The starting design was a nanobody of 122 residues, set against a largely helical patch on an RNA-binding S4 domain-containing protein from Cyanophyceae.

Target sequence: MTPQDNSEKILPKTVPDTSQDSSIKLDQFLKWAGAVQTGGEAKLLIQSGEVKVNGKMETRRGRKLLEGDRISVMGERFIVKLAELKSET

Starting nanobody: QVQLVESGGGLVQAGGSLRLSCAASGSSISNYVIGWYRQAPGKQRELVAVIFSSGRTYYADSVEGRSTISSDNAKNTVYLQLSSLKPEDTAVYYCNAVADYGGDGDDGADYWGQGTQVTVSS

Backbone model:
Amino acid sequence: MTPQDNSEKILPKTVPDTSQDSSIKLDQFLKWAGAVQTGGEAKLLIQSGEVKVNGKMETRRGRKLLEGDRISVMGERFIVKLAELKSET
Amino acid sequence: QVQLVESGGGLVQAGGSLRLSCAASGSSISNYVIGWYRQAPGKQRELVAVIFSSGRTYYADSVEGRSTISSDNAKNTVYLQLSSLKPEDTAVYYCNAVADYGGDGDDGADYWGQGTQVTVSS
């Protein structure tokens, strides 16, 4: 019903950022993004080499992710979007 | 704690099929994400398939369409059905369980079986 432009689809995922910290660990991101439900699932997929960051296999659960990093896992693709700092208002 | 024992390996001709079993004891498989891995001589261990505690499944590209992972909670066993086997599928197949204790699986130990050999002749 809802036709969309399918040239390339990456699901933006905005993660919480309480201040100037602009990173999130890979295993935390997979849980936050809903790609996995538990730490055990994240651990298994990351350490088995089934997760790519920016097109490259990443096996370290603690890999720090930055704004714009692209994550690929289980046929889904995400881009990391960090929340903007809101202290200016 | 969970203990894992694989079985069902053997020698099979190319194009054939095998069902591997991962029998668990000491804890219910429903509390774990279970993965099947394989390691061929001189190569790194690689993932084959995963069954999550929710029952959701995932397959590595190299075996997609040629394998099925499933569980039988009554027998506390996870199965890996391999079909259309090729000589490059020759490897020791291992099952692995990672605990799903809610949020921090890093503190849970990995549990591994001893492996079962699959040999595919051409």

Residues are numbered sequentially along each chain, not by an antibody scheme. All structures and effects described here were computed, with each predicted complex judged at its interface, and none was measured.

The nanobody's Val33, Val50 and Val98 gathered around target Leu44, while its Phe52 and Tyr58 covered target Leu45 and Met74. Framework residues Tyr37 and Leu47 rested against target Ser48. In the CDR3 loop, Asp106 and Asp110 formed salt bridges with target Arg61 and Lys43, respectively. Each step mutated the incumbent, the best nanobody so far, and was compared with it.

## Step 1: Gly35 to Tyr

The nanobody's Gly35, at the end of CDR1, only grazed target Leu44. With Tyr in its place, predicted affinity fell sharply, and no reliable binding arrangement emerged. Glycine has no side chain, and the space beside it was probably too small for a ring.

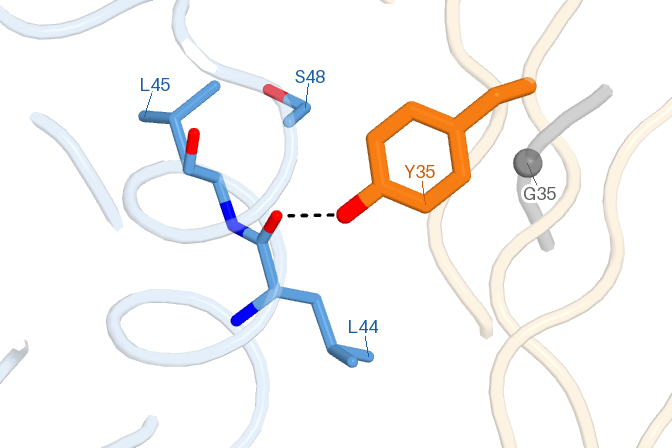
Gly35 to Tyr near target Leu44, Leu45 and Ser48, with the old side chain in gray, the new one in orange and target residues in blue. The close-ups each come from a single predicted structure, whose polar contacts are dashed; only those that persist from model to model count as bonds in the text.

## Step 2: Val33 to Gly and Tyr58 to Arg

Val33 in CDR1 touched target Gly40, Glu41 and Leu44. Tyr58 in CDR2 lay against target Leu45, Glu50 and Met74 and hydrogen-bonded to Glu50. The double mutant was predicted to bind far more weakly and could not be placed with confidence. Either mutation could have removed important packing.

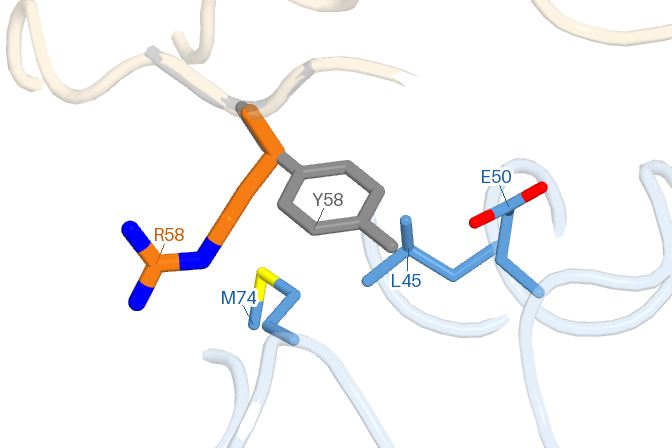
Tyr58 to Arg beside target Leu45, Glu50 and Met74, with the variant laid onto the earlier design's pose.

## Step 3: Tyr58 to Ile

Tyr58, with its ring against target Leu45 and Met74 and its hydrogen bond to Glu50, was now replaced alone. Predicted affinity dropped steeply, leaving no dependable pose. Ile is branched and cannot hydrogen-bond through its side chain, so hydrophobicity alone was apparently not enough here.

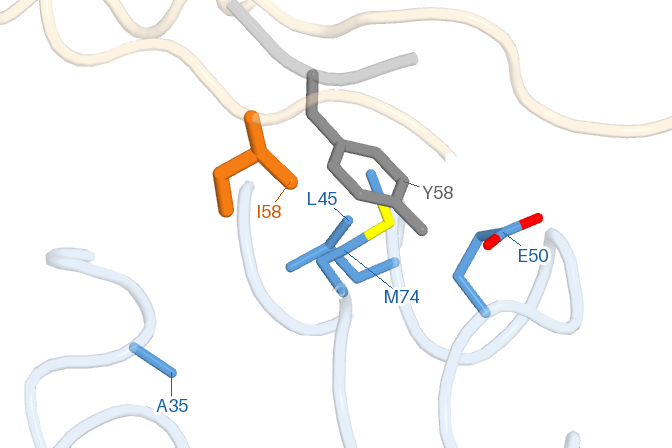
Tyr58 to Ile with target Ala35, Leu45, Glu50 and Met74.

## Step 4: Tyr58 to His

The same tyrosine, spanning target Leu45, Glu50 and Met74, gave way to a smaller ring. This variant was predicted to bind more tightly and became the incumbent. His58 lost contact with Leu45 but kept the others, including the hydrogen bond to Glu50. The nanobody's Arg56 also gained a hydrogen bond to the backbone of target Ala35. A flat, polar ring seemed to suit this partly charged surface.

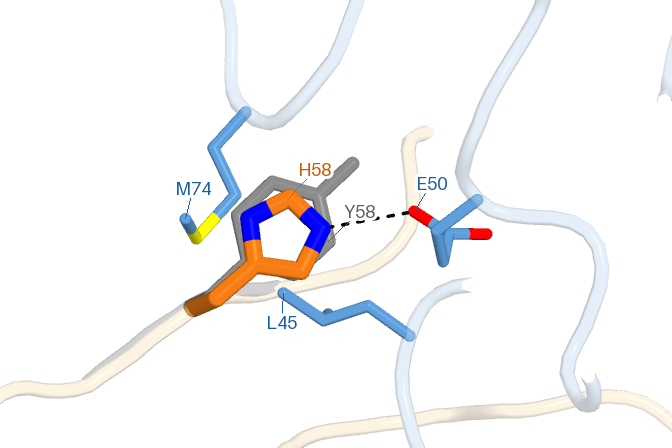
Tyr58 to His with target Leu45, Glu50 and Met74.

## Step 5: Asp100 to Leu

Asp100 in CDR3 touched and hydrogen-bonded to target Thr38, with its negative charge close to that of target Glu41. Predicted affinity rose with Leu, which was carried forward alongside His58.

Leu100 lay against both target residues and bonded to Thr38 through its backbone. Elsewhere on the nanobody, Ser53 gained hydrogen bonds to target Glu41 and Tyr101 met Thr38, although Arg56 lost its bond to Ala35. Replacing charge repulsion with packing was the likely benefit.

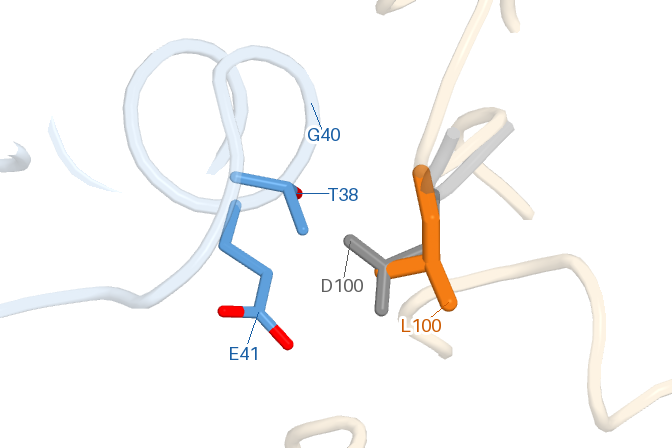
Asp100 to Leu with target Thr38, Gly40 and Glu41.

## Step 6: Ser54 to Asn and His58 to Glu

In CDR2, Ser54 brushed target Glu41, while His58 contacted target Glu50 and Met74. Together the mutations lowered predicted affinity. The nanobody adopted a different pose, with Glu58 against target Asn54 and the nanobody's own Asn54 making no lasting contact. Repulsion between Glu58 and target Glu50 may have driven the shift, but neither mutation was tested alone.

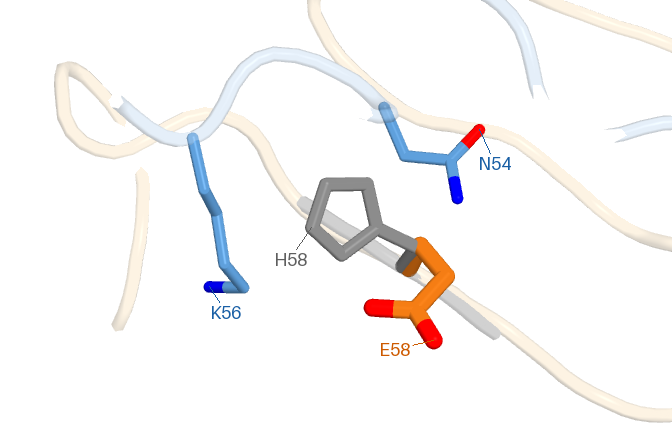
His58 to Glu near target Asn54 and Lys56, with the old binder laid onto the new pose.

## Step 7: Gly35 to Asn

Gly35, still at the fringe of target Leu44, received a modest polar side chain. The result was predicted to bind much more weakly. Asn35 and the nanobody's Tyr37 both now pressed against Leu44, so added contact did not mean a better fit. As with Tyr in step 1, crowding was plausible, and burying an amide against leucine may have added to the cost.

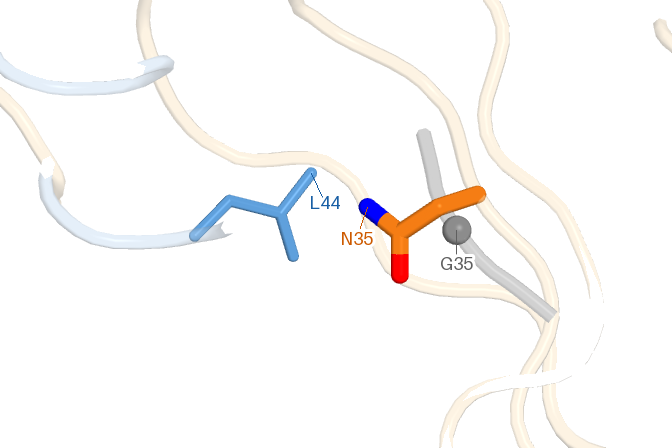
Gly35 to Asn beside target Leu44.

## Step 8: Asp107 to Glu

In the incumbent, Asp107 of CDR3 formed a salt bridge with target Arg61. Lengthening it by one carbon made predicted affinity fall. Glu107 instead touched target Gly39 and hydrogen-bonded to its backbone. The charge was unchanged, but the longer side chain seemed poorly positioned for Arg61.

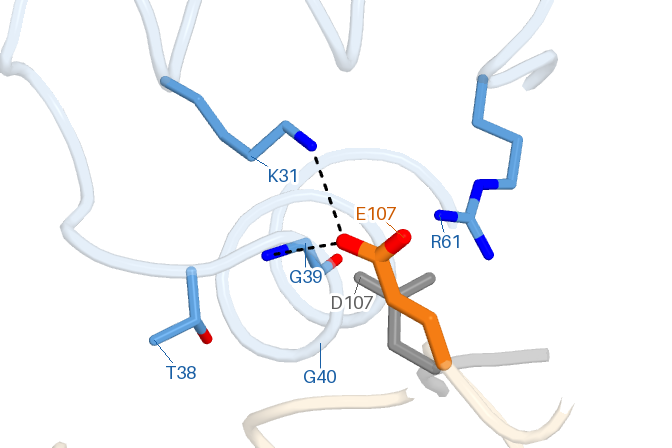
Asp107 to Glu with target Lys31, Thr38, Gly39, Gly40 and Arg61.

## Step 9: Asp110 to Val

Asp110 in CDR3 paired with the positive charge of target Lys43. The Val variant was predicted to bind more weakly. Val110 still touched the lysine, and the nanobody's Asp107 took over the salt bridge, but this apparently did not compensate. Unlike Asp100, this aspartate had faced an opposite charge, which probably made it worth keeping.

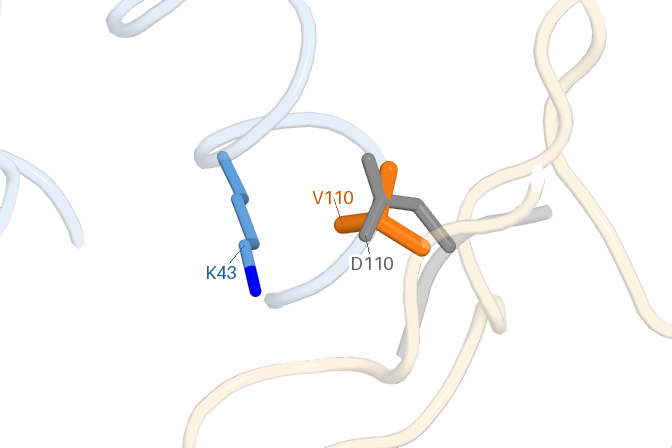
Asp110 to Val beside target Lys43.

## Step 10: Val33 to Tyr and His58 to Asn

Val33 sat against target Glu41 and Leu44, and His58 against target Glu50 and Met74. Changing both brought a large fall in predicted affinity, with no trustworthy pose. Tyr33 may have been too bulky, or Asn58 a poor substitute for a ring, and their effects could not be separated.

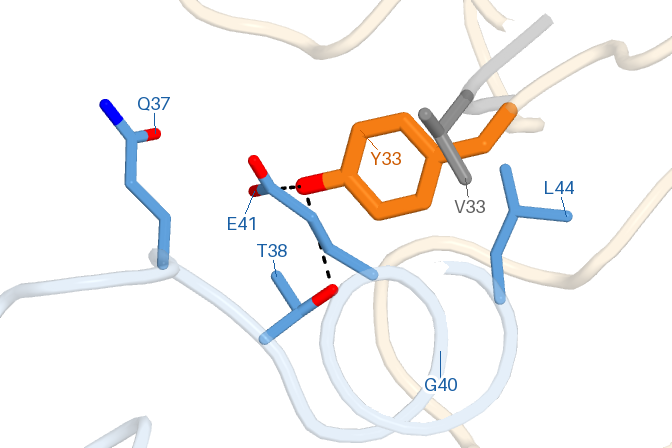
Val33 to Tyr with target Gln37, Thr38, Gly40, Glu41 and Leu44.

## Step 11: Tyr101 to Phe

Tyr101 in CDR3 leaned on target Thr38, and Phe removed only its hydroxyl. Predicted affinity was essentially unchanged, so the incumbent stayed. Phe101 kept the contact, suggesting that the hydroxyl contributed little. A new hydrogen bond from the nanobody's Ser53 to target Gln37 brought no evident gain.

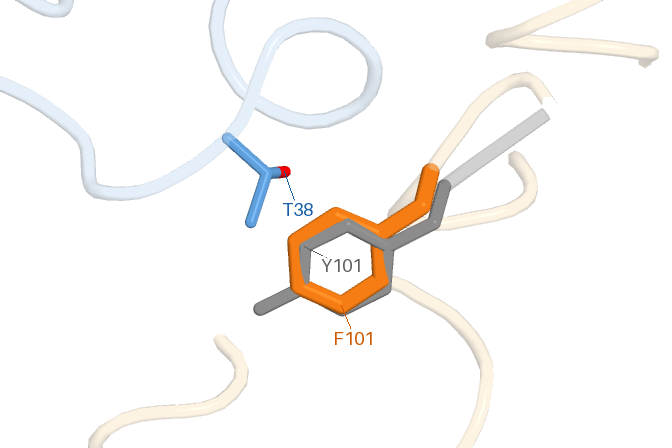
Tyr101 to Phe beside target Thr38.

## Step 12: Ala109 to Gly

Ala109 in CDR3 made only glancing contact with target Lys43. The Gly variant was predicted to bind about as tightly and was not kept. Gly109 had no persistent contact, while the nanobody's Arg56 gained a salt bridge with target Glu76. The lost methyl group had probably been doing little.

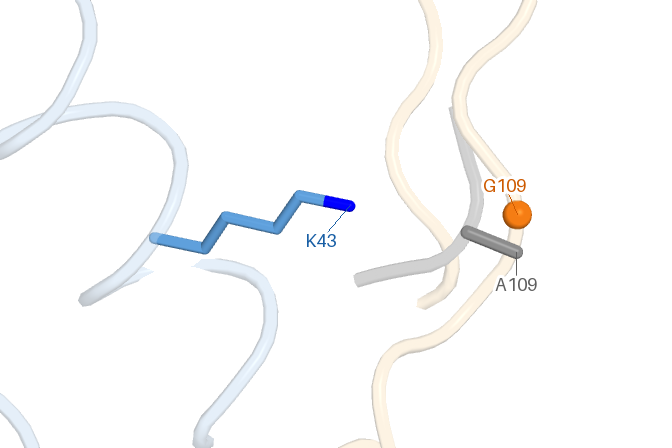
Ala109 to Gly near target Lys43.

## Step 13: Ser53 to Gly and Gly108 to Tyr

Ser53 in CDR2 hydrogen-bonded to target Glu41 through both backbone and side chain. Gly108 in CDR3 made a backbone hydrogen bond to target Lys43. Predicted affinity rose, and both mutations joined the incumbent.

Both backbone bonds survived, and Tyr108 spread across target Gly39, Gly40, Lys43 and Arg61. The nanobody's Arg56 also regained its bond to target Ala35. An aromatic ring can lie close to exposed glycines and along the long side chains of Lys and Arg. That offered a plausible explanation, though the credit belonged to the pair.

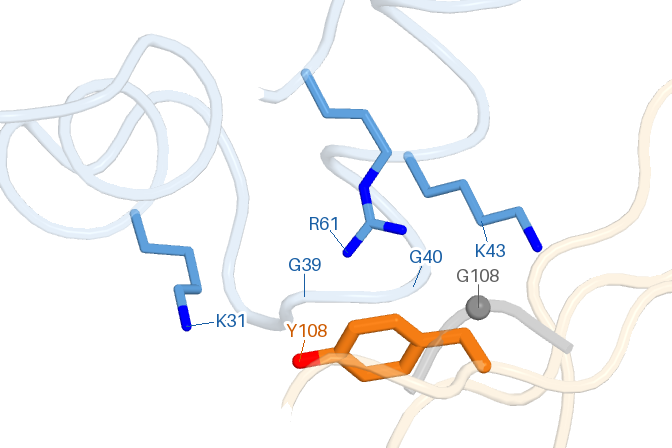
Gly108 to Tyr with target Lys31, Gly39, Gly40, Lys43 and Arg61.

## Step 14: Gly53 to Arg and Asp110 to Gly

Gly53 held target Glu41 through its backbone, and Asp110 formed the salt bridge to target Lys43. This variant was predicted to bind far more weakly, and its placement was uncertain. Losing the bridge probably hurt, as in step 9. Arg53 may also have been too large, despite carrying a charge opposite to Glu41.

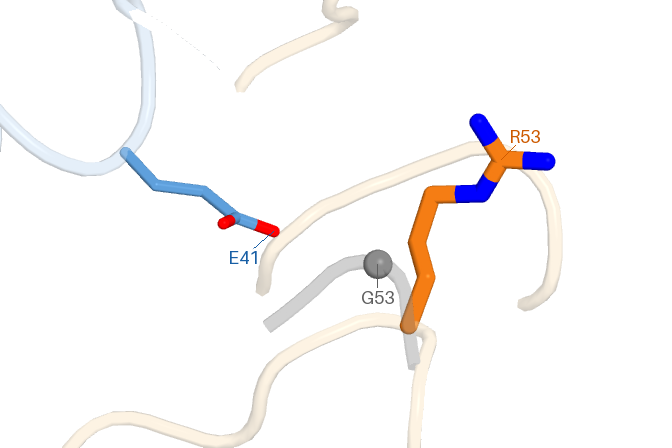
Gly53 to Arg beside target Glu41.

## Step 15: Val33 to Tyr and Arg56 to Ile

Val33 touched target Glu41 and Leu44, while Arg56 in CDR2 lay against target Met74 and bonded to the Ala35 backbone. Predicted affinity fell heavily, and no convincing complex was modelled. Sharing Tyr33 with step 10 made crowding there a suspect, but Ile56 also could not supply arginine's hydrogen bond.

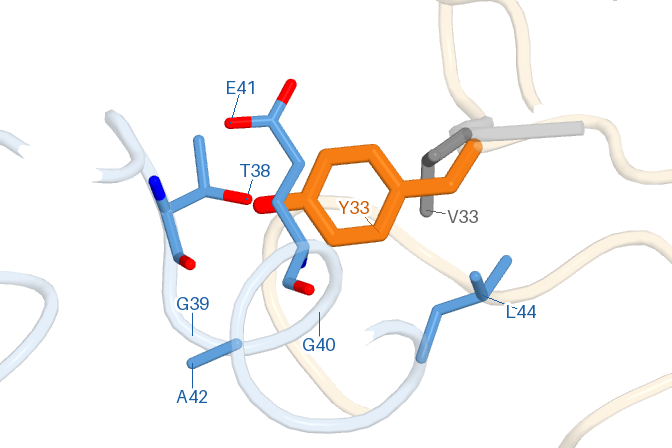
Val33 to Tyr near target Gly40, Glu41 and Leu44, with the variant laid onto the earlier design's pose.

## Step 16: His58 to Trp

His58 contacted target Glu50 and Met74, with a hydrogen bond to the former. Trp left predicted affinity about level, and His was retained. Trp58 touched both residues without that bond, and the nanobody's Leu47 gained contact with target Leu44. A flat ring therefore seemed to matter more than the hydrogen bond, although extra packing may have offset its loss.

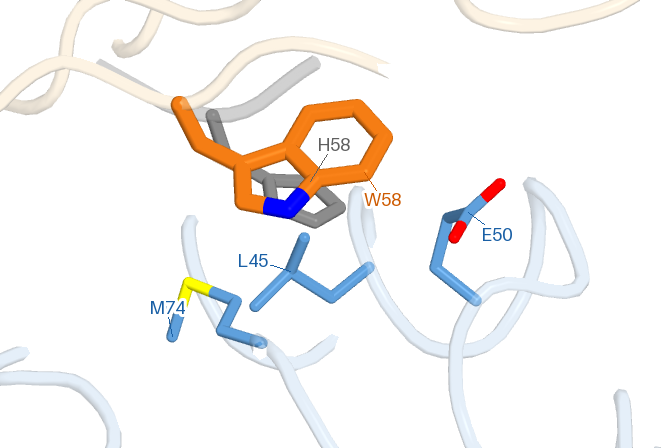
His58 to Trp with target Leu45, Glu50 and Met74.

## Step 17: Phe52 to Asn

Phe52 in CDR2 covered target Glu41, Leu45 and Met74. With Asn, the nanobody was predicted to bind much more weakly and found no reliable orientation. A small polar amide probably could not replace the ring over this mostly nonpolar surface.

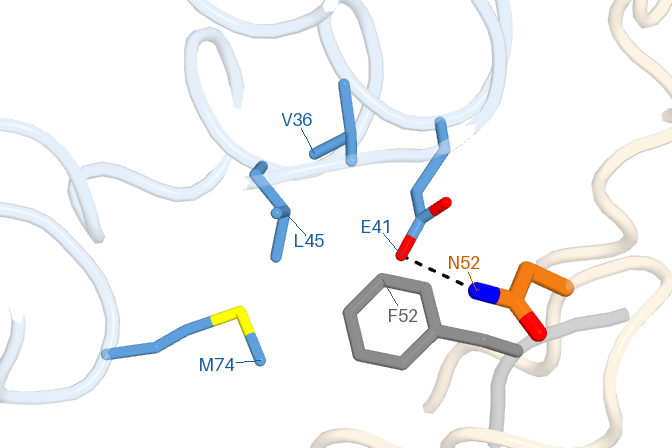
Phe52 to Asn with target Val36, Glu41, Leu45 and Met74.

## Step 18: Val50 to Tyr

Val50 in CDR2 rested against target Leu44. Enlarging it to Tyr caused a steep fall in predicted affinity, and the complex could not be modelled confidently. As at position 35, there was probably no room for a ring beside Leu44.

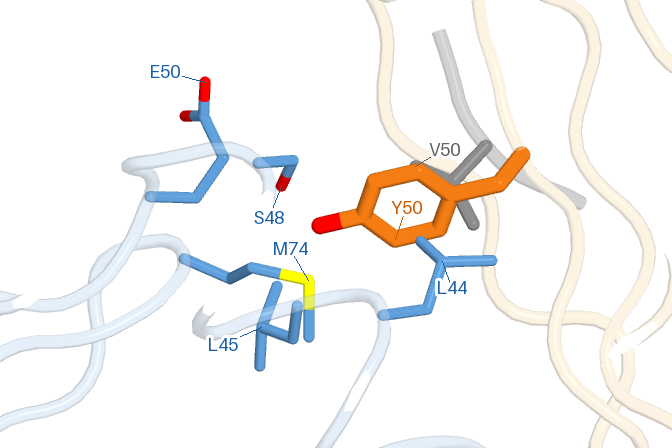
Val50 to Tyr with target Leu44, Leu45, Ser48, Glu50 and Met74.

## The final design and what the target wanted

The best design came from step 13 and carried Ser53 to Gly, Tyr58 to His, Asp100 to Leu and Gly108 to Tyr. It was predicted to bind far more tightly than the start, with a confidently modelled interface.

Final nanobody: QVQLVESGGGLVQAGGSLRLSCAASGSSISNYVIGWYRQAPGKQRELVAVIFGSGRTHYADSVEGRSTISSDNAKNTVYLQLSSLKPEDTAVYYCNAVALYGGDGDDYADYWGQGTQVTVSS

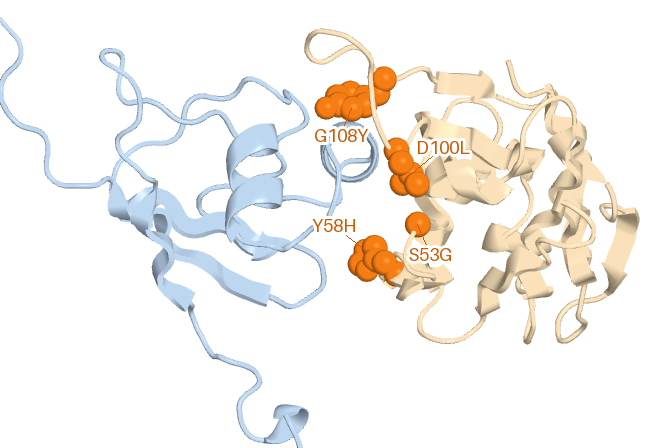
The final complex, with the target in pale blue, the binder in pale orange and side chains that differ from the start as orange spheres.

The predictions favored a compact nonpolar surface around target Leu44, supplied by the nanobody's Val33, Val50 and Val98, with Gly retained at position 35. Beside it, they favored flat rings: Phe52 over target Leu45 and Met74, and His or Trp at position 58 against target Glu50 and Met74.

Along CDR3, they favored neutral Leu100 near target Glu41, with Tyr or Phe at position 101 against target Thr38. Asp was preferred to Glu at position 107, and to Val at position 110, where it paired with target Lys43. Tyr108, covering the target's Gly39, Gly40, Lys43 and Arg61, was favored in combination with Gly53.

The changes to avoid, by these predictions, were extra bulk beside target Leu44, loss of the ring at nanobody position 52 or 58, a negative charge next to target Glu41, and removal of the acidic partner for target Lys43.